Tuning a nanobody against a DUF4160 protein

The target is a DUF4160 domain-containing protein from Cyanobacteriota: MPEVTRFYGIVIKIFFADHPPPHFHAVYGEYNALVGIESLKIIEGDLPSRAEKMVIEWATLYQKELLNMWNSQEFNKLPPLK

The starting nanobody, numbered sequentially along its chain, is: QVQLQESGGGLVQPGGSLRLSCAASGFESEIVWLSWVRQAPGEGREWVSDILVVTDSTFYADSVKGRFTIARDNVKNTLYLLMDSLKSDDTAVYYCAREDSVADLDEDDYQHWGQGTQVTVSS

Backbone model:
């Protein structure tokens, strides 16, 4: 399971050959959330509010790259949230 | 230059409703957080709610969840706070504020502040 990046205790993972819509996983401690790449919203699971804000801001900055990875099925690491 | 101007405050009875508005201009960043922060007399600032402009993702303090709604009109460049079921504890000056990074989202660390609008909930 490829790790795209991590920041502030949050791990971002993307699974190829996963179900539509395009999404990634955000893991923070015991929390696990699926985040839509196009919607930039949690579609399944839960995150504490501060972690969610960090994930949503990061995904906003890298939305094109995330969607490119999903569509091409080619993994690339991305920079962490600064 | 970023400019923030609040309006819509006033006197209401407990259980009443108000809609605050914040005219917001000068958005040049791809990442913009807009926030409502309040300050009661003699107290520190309390974060109320914020929204990430590009996604309309919204977040609320526990003290206001289910009673307040943050919203934005992209065409009018206006941030709103819809306040229902108001309590005396909601009496404060309400400020809209802006920040370009979640790492700096703290009521003491906002880049830009409005002038504030007074909300008074009298029993």
């Amino acid at each position: 399971m490829p790790e795209v990046t991590r920041f502030y205790g949050i791990v971002i993972k993307i699974f190829f050959a996963d179900h539509p819509p395009p999404h990634f996983h955000a893991v923070y401690g015991e929390y696990n959330a699926l985040v839509g790449i196009e919607s930039l919203k949690i579609i399944e699971g839960d995150l504490p509010s501060r972690a969610e804000k960090m994930v949503i801001e990061w995904a906003t900055l890298y939305q094109k790259e995330l969607l490119n990875m999903w569509n091409s099925q080619e993994f690339n690491k991305l920079p962490p949230l600064k | 230059q970023v400019q923030l101007q609040e309006s819509g405050g006033g006197l209401v009875q407990p259980g009443g409703s108000l809609r605050l508005s914040c005219a917001a201009s000068g958005f040049e960043s791809e990442i913009v957080w807009l926030s409502w922060v309040r300050q009661a007399p003699g107290e520190g600032r309390e974060w109320v709610s914020d929204i990430l402009v590009v996604t309309d993702s919204t977040f609320y303090a526990d003290s206001v969840k289910g009673r307040f709604t943050i919203a934005r009109d992209n065409v009018k460049n206006t941030l709103y706070l819809l306040m229902d079921s108001l309590k005396s504890d909601d009496t404060a000056v309400y400020y809209c504020a802006r920040e370009d990074s979640v790492a700096d989202l703290d009521e003491d660390d906002y880049q830009h502040w409005g002038q504030g609008t007074q909300v008074t909930v009298s029993s």

All structures and binding effects here are predicted by computer, and none has been measured in a lab.

1. The first step is I31F+L52F. Binder I31 in CDR1 rests against the target's helical residues E57, T60 and L61, while L52 in CDR2 touches target I56. Predicted affinity improves over the starting design. F31 keeps the same partners and F52 adds target E57 and T60, so the larger rings may cover the helix more fully. This variant becomes the template, the design on which further substitutions are made.

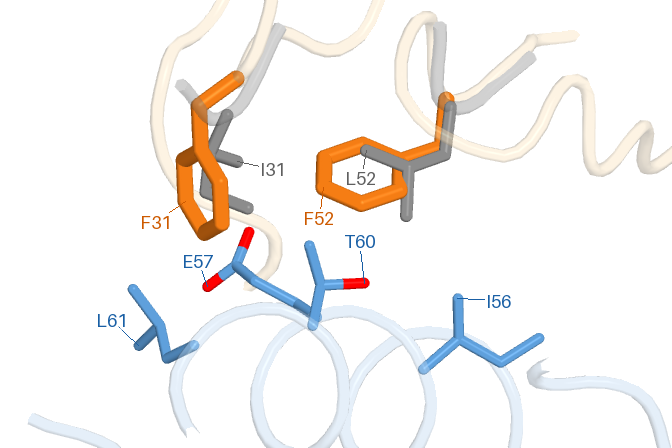
I31F+L52F beside target I56, E57, T60 and L61, with old side chains in gray, new ones in orange and target residues in blue. Throughout, dashed lines are the polar contacts of just the one model drawn; some don't hold up in repeat predictions, and the text doesn't count them.

2. V54P+V102Y changes binder V54, which touches target T60, and V102 in CDR3, which sits against target K53, M54 and E57 and hydrogen bonds to E57 through its backbone. The modelled association seems to deteriorate sharply, and no reliable bound arrangement emerges. Tyrosine may be too bulky here, or proline may distort CDR2.

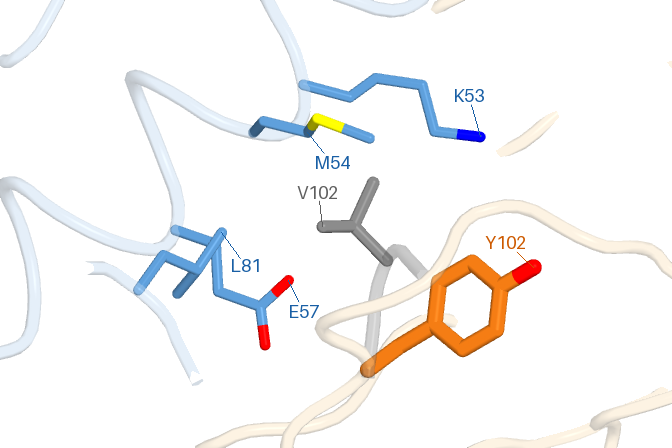
V102Y with target K53, M54, E57 and L81.

3. In A103T+D108Y+D109R, binder A103 has a backbone hydrogen bond to target R50, and neither aspartate has a lasting contact. Predicted binding gets worse, so the template stays. T103 only grazes target Y8 and M54, and Y108 and R109 find no steady partner. Binder S101 gains a hydrogen bond to target E57, but binder D106 loses its salt bridge to R50. A looser hold on that arginine may be the cost.

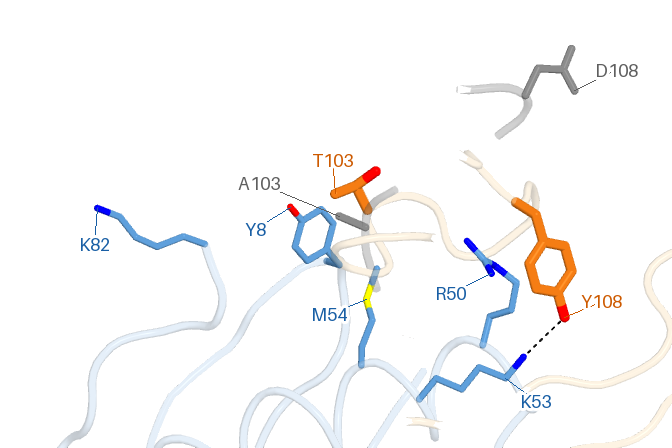
A103T and D108Y with target Y8, R50, K53, M54 and K82.

4. F52L+V102I restores leucine where the binder's ring meets target I56, E57 and T60, and enlarges the valine lying against target K53, M54 and E57. The binder is predicted to bind far less tightly and cannot be placed with confidence. Since the starting design docks with L52, crowding at position 102 is a plausible cause, though it is not tested alone.

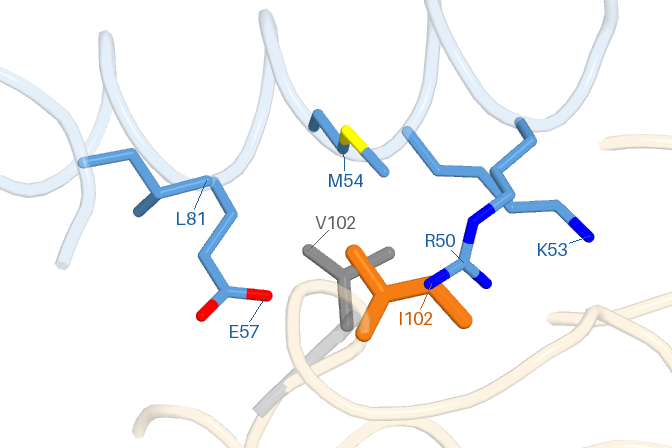
V102I with target R50, K53, M54, E57 and L81.

5. Next comes F52D+D100F+A103E. Binder F52 covers target I56, E57 and T60, D100 brushes target E57, and the A103 backbone bonds to target R50. Predicted affinity falls far below the template's, with no dependable complex to inspect. One possible reason is that D52 puts a negative charge beside the target's nonpolar I56 and acidic E57.

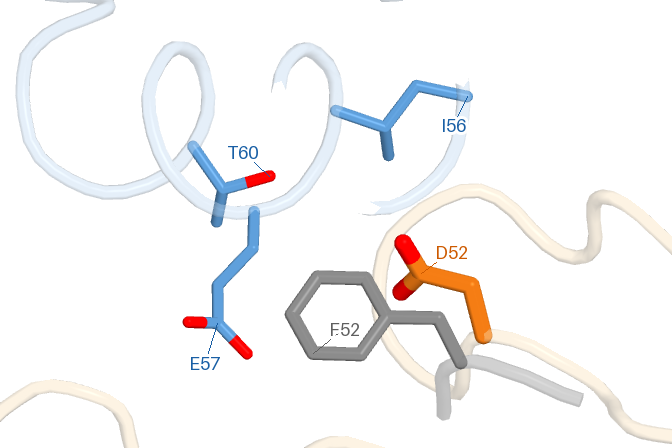
F52D overlaid on the template's pose, with target I56, E57 and T60.

6. D50Y+L105D replaces binder D50, which forms a salt bridge with target K53, and L105, which lightly touches target R50 and K53. The computed association seems to deteriorate severely, leaving the binder's position uncertain. Tyrosine cannot replace the charge pairing with lysine, though the new aspartate may also contribute.

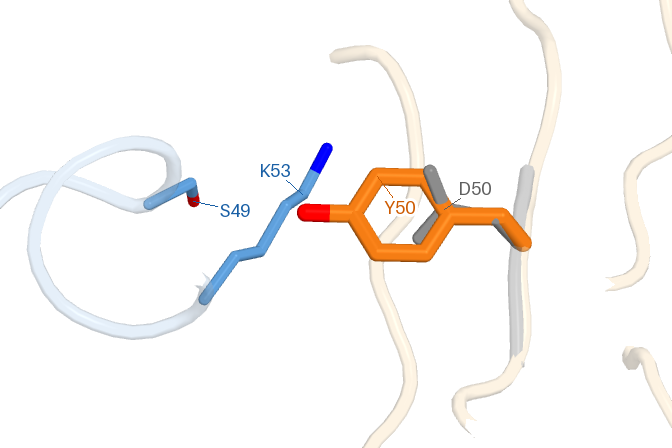
D50Y overlaid on the template's pose, with target S49 and K53.

7. D50L+S101R changes the same partner of target K53, along with binder S101, which skims target E57 and K82. Predicted binding gets much worse, again without a trustworthy structure. Both variants lacking D50 fare badly, which suggests that its salt bridge matters, although each carries a second substitution.

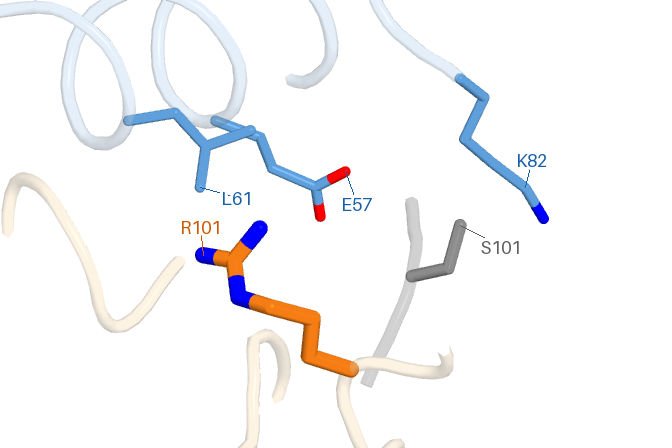
S101R overlaid on the template's pose, with target E57, L61 and K82.

8. In S57H+D108Y+D109Y, binder S57 only just reaches target L40, K41 and I56, and the aspartates have no steady partners. In the model, the binder appears to bind more tightly, making this the new template. H57 lies against all three target residues and hydrogen bonds to the backbone of target S39 and L40. Y108 leans on target R50, while Y109 stays free. Binder E99 takes over from D106 in pairing with R50, and binder S101 bonds to target E57. Anchoring the target loop and resettling CDR3 could both help.

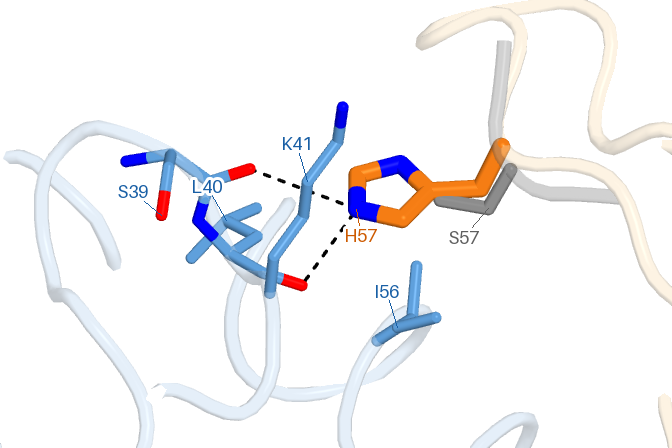
S57H with target S39, L40, K41 and I56.

9. H57L+A103I+L105I alters that loop-binding histidine and two CDR3 residues. Binder A103 grazes target Y8 and M54, and L105 now nestles among target Y8, Y28, R50, A51 and M54. Predicted affinity is diminished versus the template. I103 still makes only glancing contact and I105 adds target I10, while L57 keeps the packing but loses both hydrogen bonds. The exposed backbone of the target loop probably prefers a polar partner.

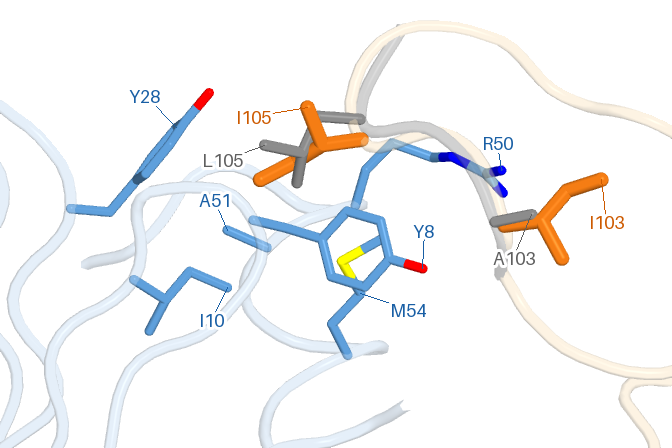
L105I and A103I with target Y8, I10, Y28, R50, A51 and M54.

10. F31Y+L105W+Y108F involves binder F31 on target E57, T60 and L61, L105 in the patch around target Y8 and Y28, and Y108 on target R50. The modelled association seems to deteriorate. Y31 adds a hydrogen bond to the backbone of target E57, but W105 retains only R50, F108 has no lasting contact, and binder E99 loses its salt bridge. Tryptophan may be too large for the patch and so displace CDR3.

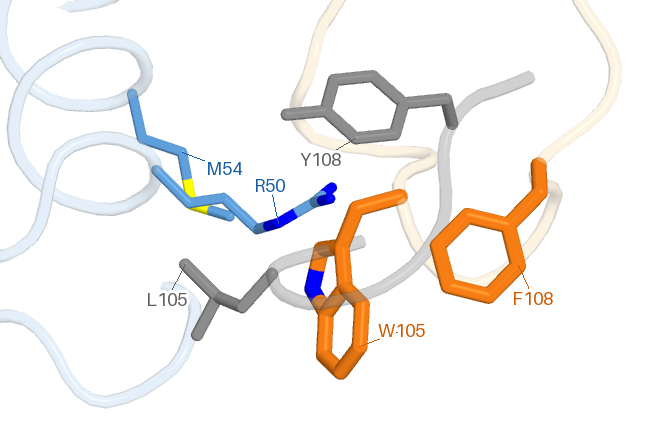
L105W and Y108F with target R50 and M54, the old binder overlaid on the new pose.

11. F31H+E107P changes the ring on target E57, T60 and L61, plus binder E107, whose backbone bonds to target R50. Here, predicted binding gets worse. H31 bonds to the backbone of target E57 but lets go of T60. P107 scarcely reaches R50, and the binder's E99 salt bridge disappears. As in the previous step, an extra hydrogen bond at position 31 apparently fails to offset the losses.

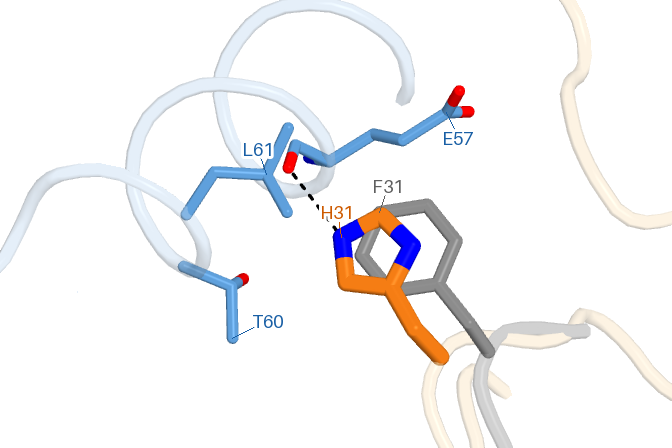
F31H with target E57, T60 and L61.

12. F31M+E99V+S101Y replaces the same helix-covering ring, the binder's salt bridge to target R50 and its serine hydrogen bond to target E57. The binder is expected to bind much less tightly, and no convincing complex forms. Valine cannot pair with arginine's charge, and tyrosine may not fit where serine does, but the effects cannot be separated.

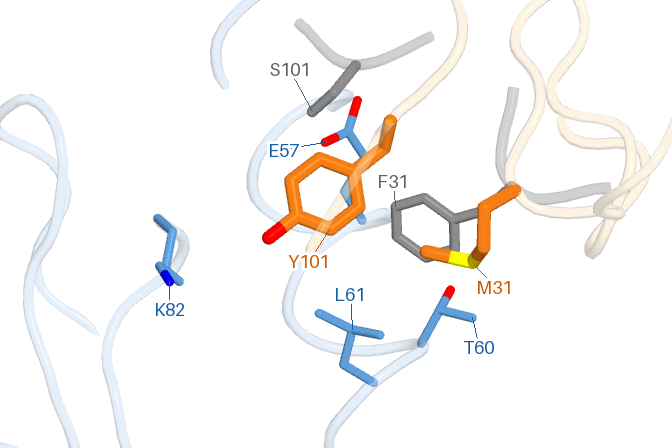
F31M and S101Y overlaid on the template's pose, with target E57, T60, L61 and K82.

13. In W33Y+E107D+Y108D, binder W33 presses against target K53 and E57 and hydrogen bonds to the latter, while E107 and Y108 both engage target R50. Predicted affinity drops steeply, and the binding geometry is unresolved. Tyrosine may not reproduce tryptophan's broad face and hydrogen bond, and D108 removes a ring from beside the arginine.

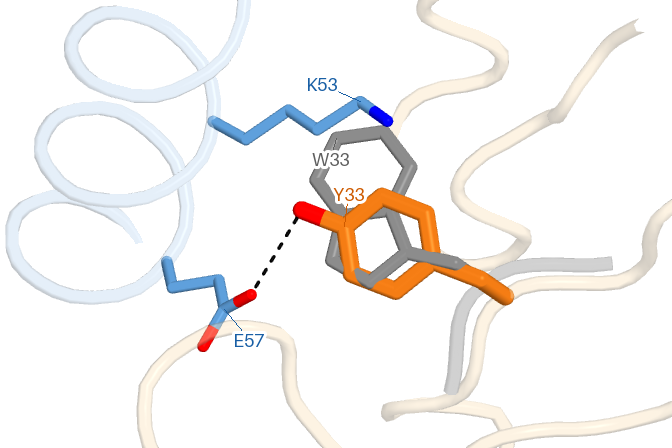
W33Y with target K53 and E57.

14. D56G+A103T changes binder D56, which has no stable target contact, and A103, which brushes target Y8 and M54. The computed association seems to improve, and both substitutions join the template. G56 makes no steady contact either, T103 remains marginal, and binder H57 stops packing against target K41. The contacts do not explain the gain.

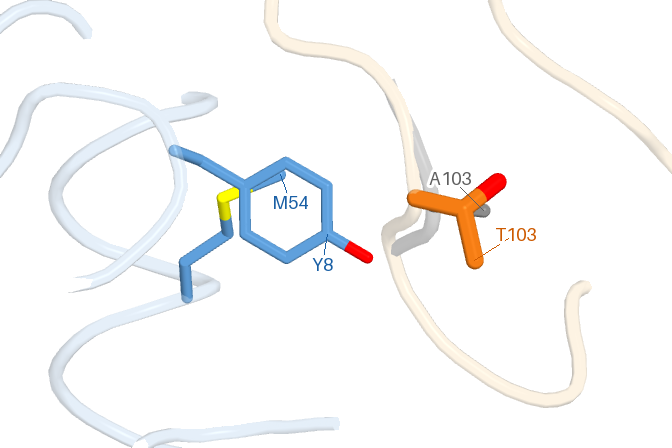
A103T with target Y8 and M54.

15. V54L+S101I+Y108F alters binder V54, lightly touching target T60, S101, bonded to target E57, and Y108, resting on target R50. Predicted binding gets far worse, with no reliable placement of the binder. Isoleucine cannot make serine's side-chain hydrogen bond. Together with the arginine and tyrosine variants, this hints that position 101 needs to stay small, though none isolates it.

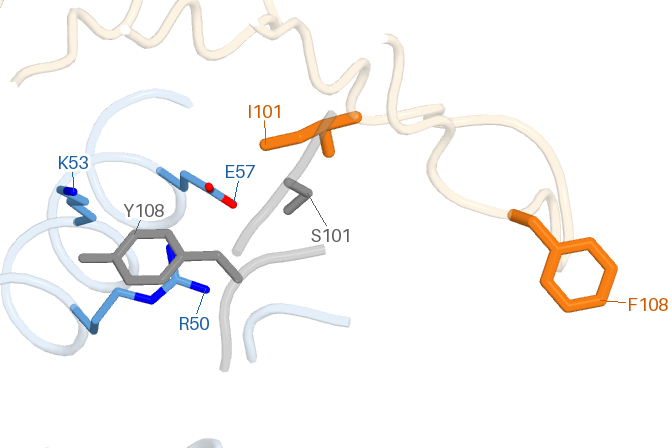
Y108F and S101I overlaid on the template's pose, with target R50, K53 and E57.

16. S29D+H57N swaps binder S29, which has no steady partner, and H57, which bonds to the backbone of target S39 and L40 and touches L40 and I56. In the model, the binder appears to bind about as tightly, and the template is kept. D29 also lacks a lasting contact, while N57 preserves the L40 hydrogen bond and the I56 contact. Those two interactions may be enough at this position.

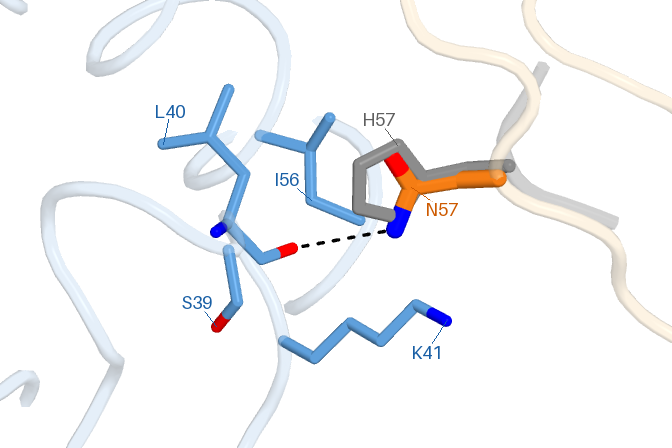
H57N with target S39, L40, K41 and I56.

17. F52H+T103F changes binder F52, now against target I56 and E57, and T103, at the edge of target Y8 and M54. Predicted affinity is greatly diminished versus the template. H52 keeps only I56, F103 gains nothing despite its size, and CDR1 contacts shift, with binder F31 losing target T60 as binder E30 picks up T60 and L61. A smaller, more polar ring at position 52 probably suits the helix less well, though F103 may share the blame.

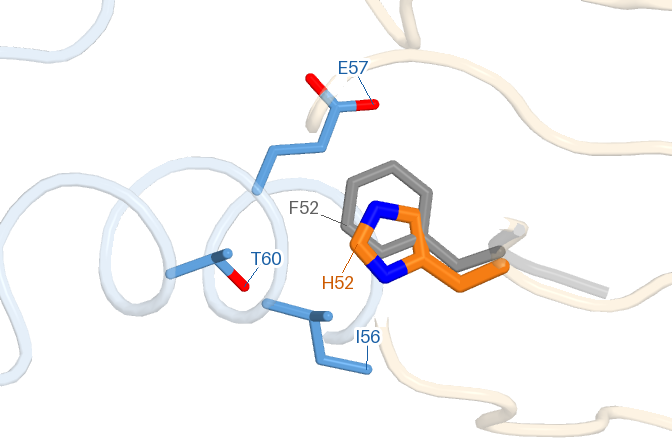
F52H with target I56, E57 and T60.

The best design overall comes from step 14. It carries I31F+L52F+D56G+S57H+A103T+D108Y+D109Y, has a confidently modelled interface, and is predicted to bind far better than the start.

Its sequence is: QVQLQESGGGLVQPGGSLRLSCAASGFESEFVWLSWVRQAPGEGREWVSDIFVVTGHTFYADSVKGRFTIARDNVKNTLYLLMDSLKSDDTAVYYCAREDSVTDLDEYYYQHWGQGTQVTVSS

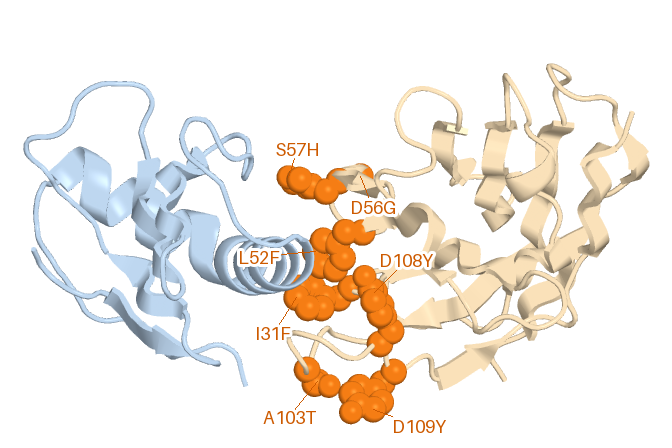
The final complex, with the target in pale blue, the binder in pale orange and the side chains that differ from the start as orange spheres.

So what does this target want from a binder? The predictions favor aromatic cover along its helix from S49 to L61, supplied by binder F31, W33, F52 and F59. They also favor a partner for the helix's main charges: acidic binder D50 and E99 for target K53 and R50 respectively, and hydrogen bonds from binder W33, S101 and the V102 backbone to target E57. Target R50 is further held by binder Y108 and the backbone of binder D104 and E107. Beside the helix, the models prefer a medium-sized aliphatic residue such as binder L105 against target Y8 and Y28, and histidine or asparagine at binder position 57 to bond with the target backbone at L40.

Because every step combines substitutions, the things to avoid are inferences. On the binder, the predictions argue against removing the acids at 50 and 99, enlarging S101 or V102, placing a polar residue at 52, putting a charged or very bulky one at 105, and giving up hydrogen bonding at 57.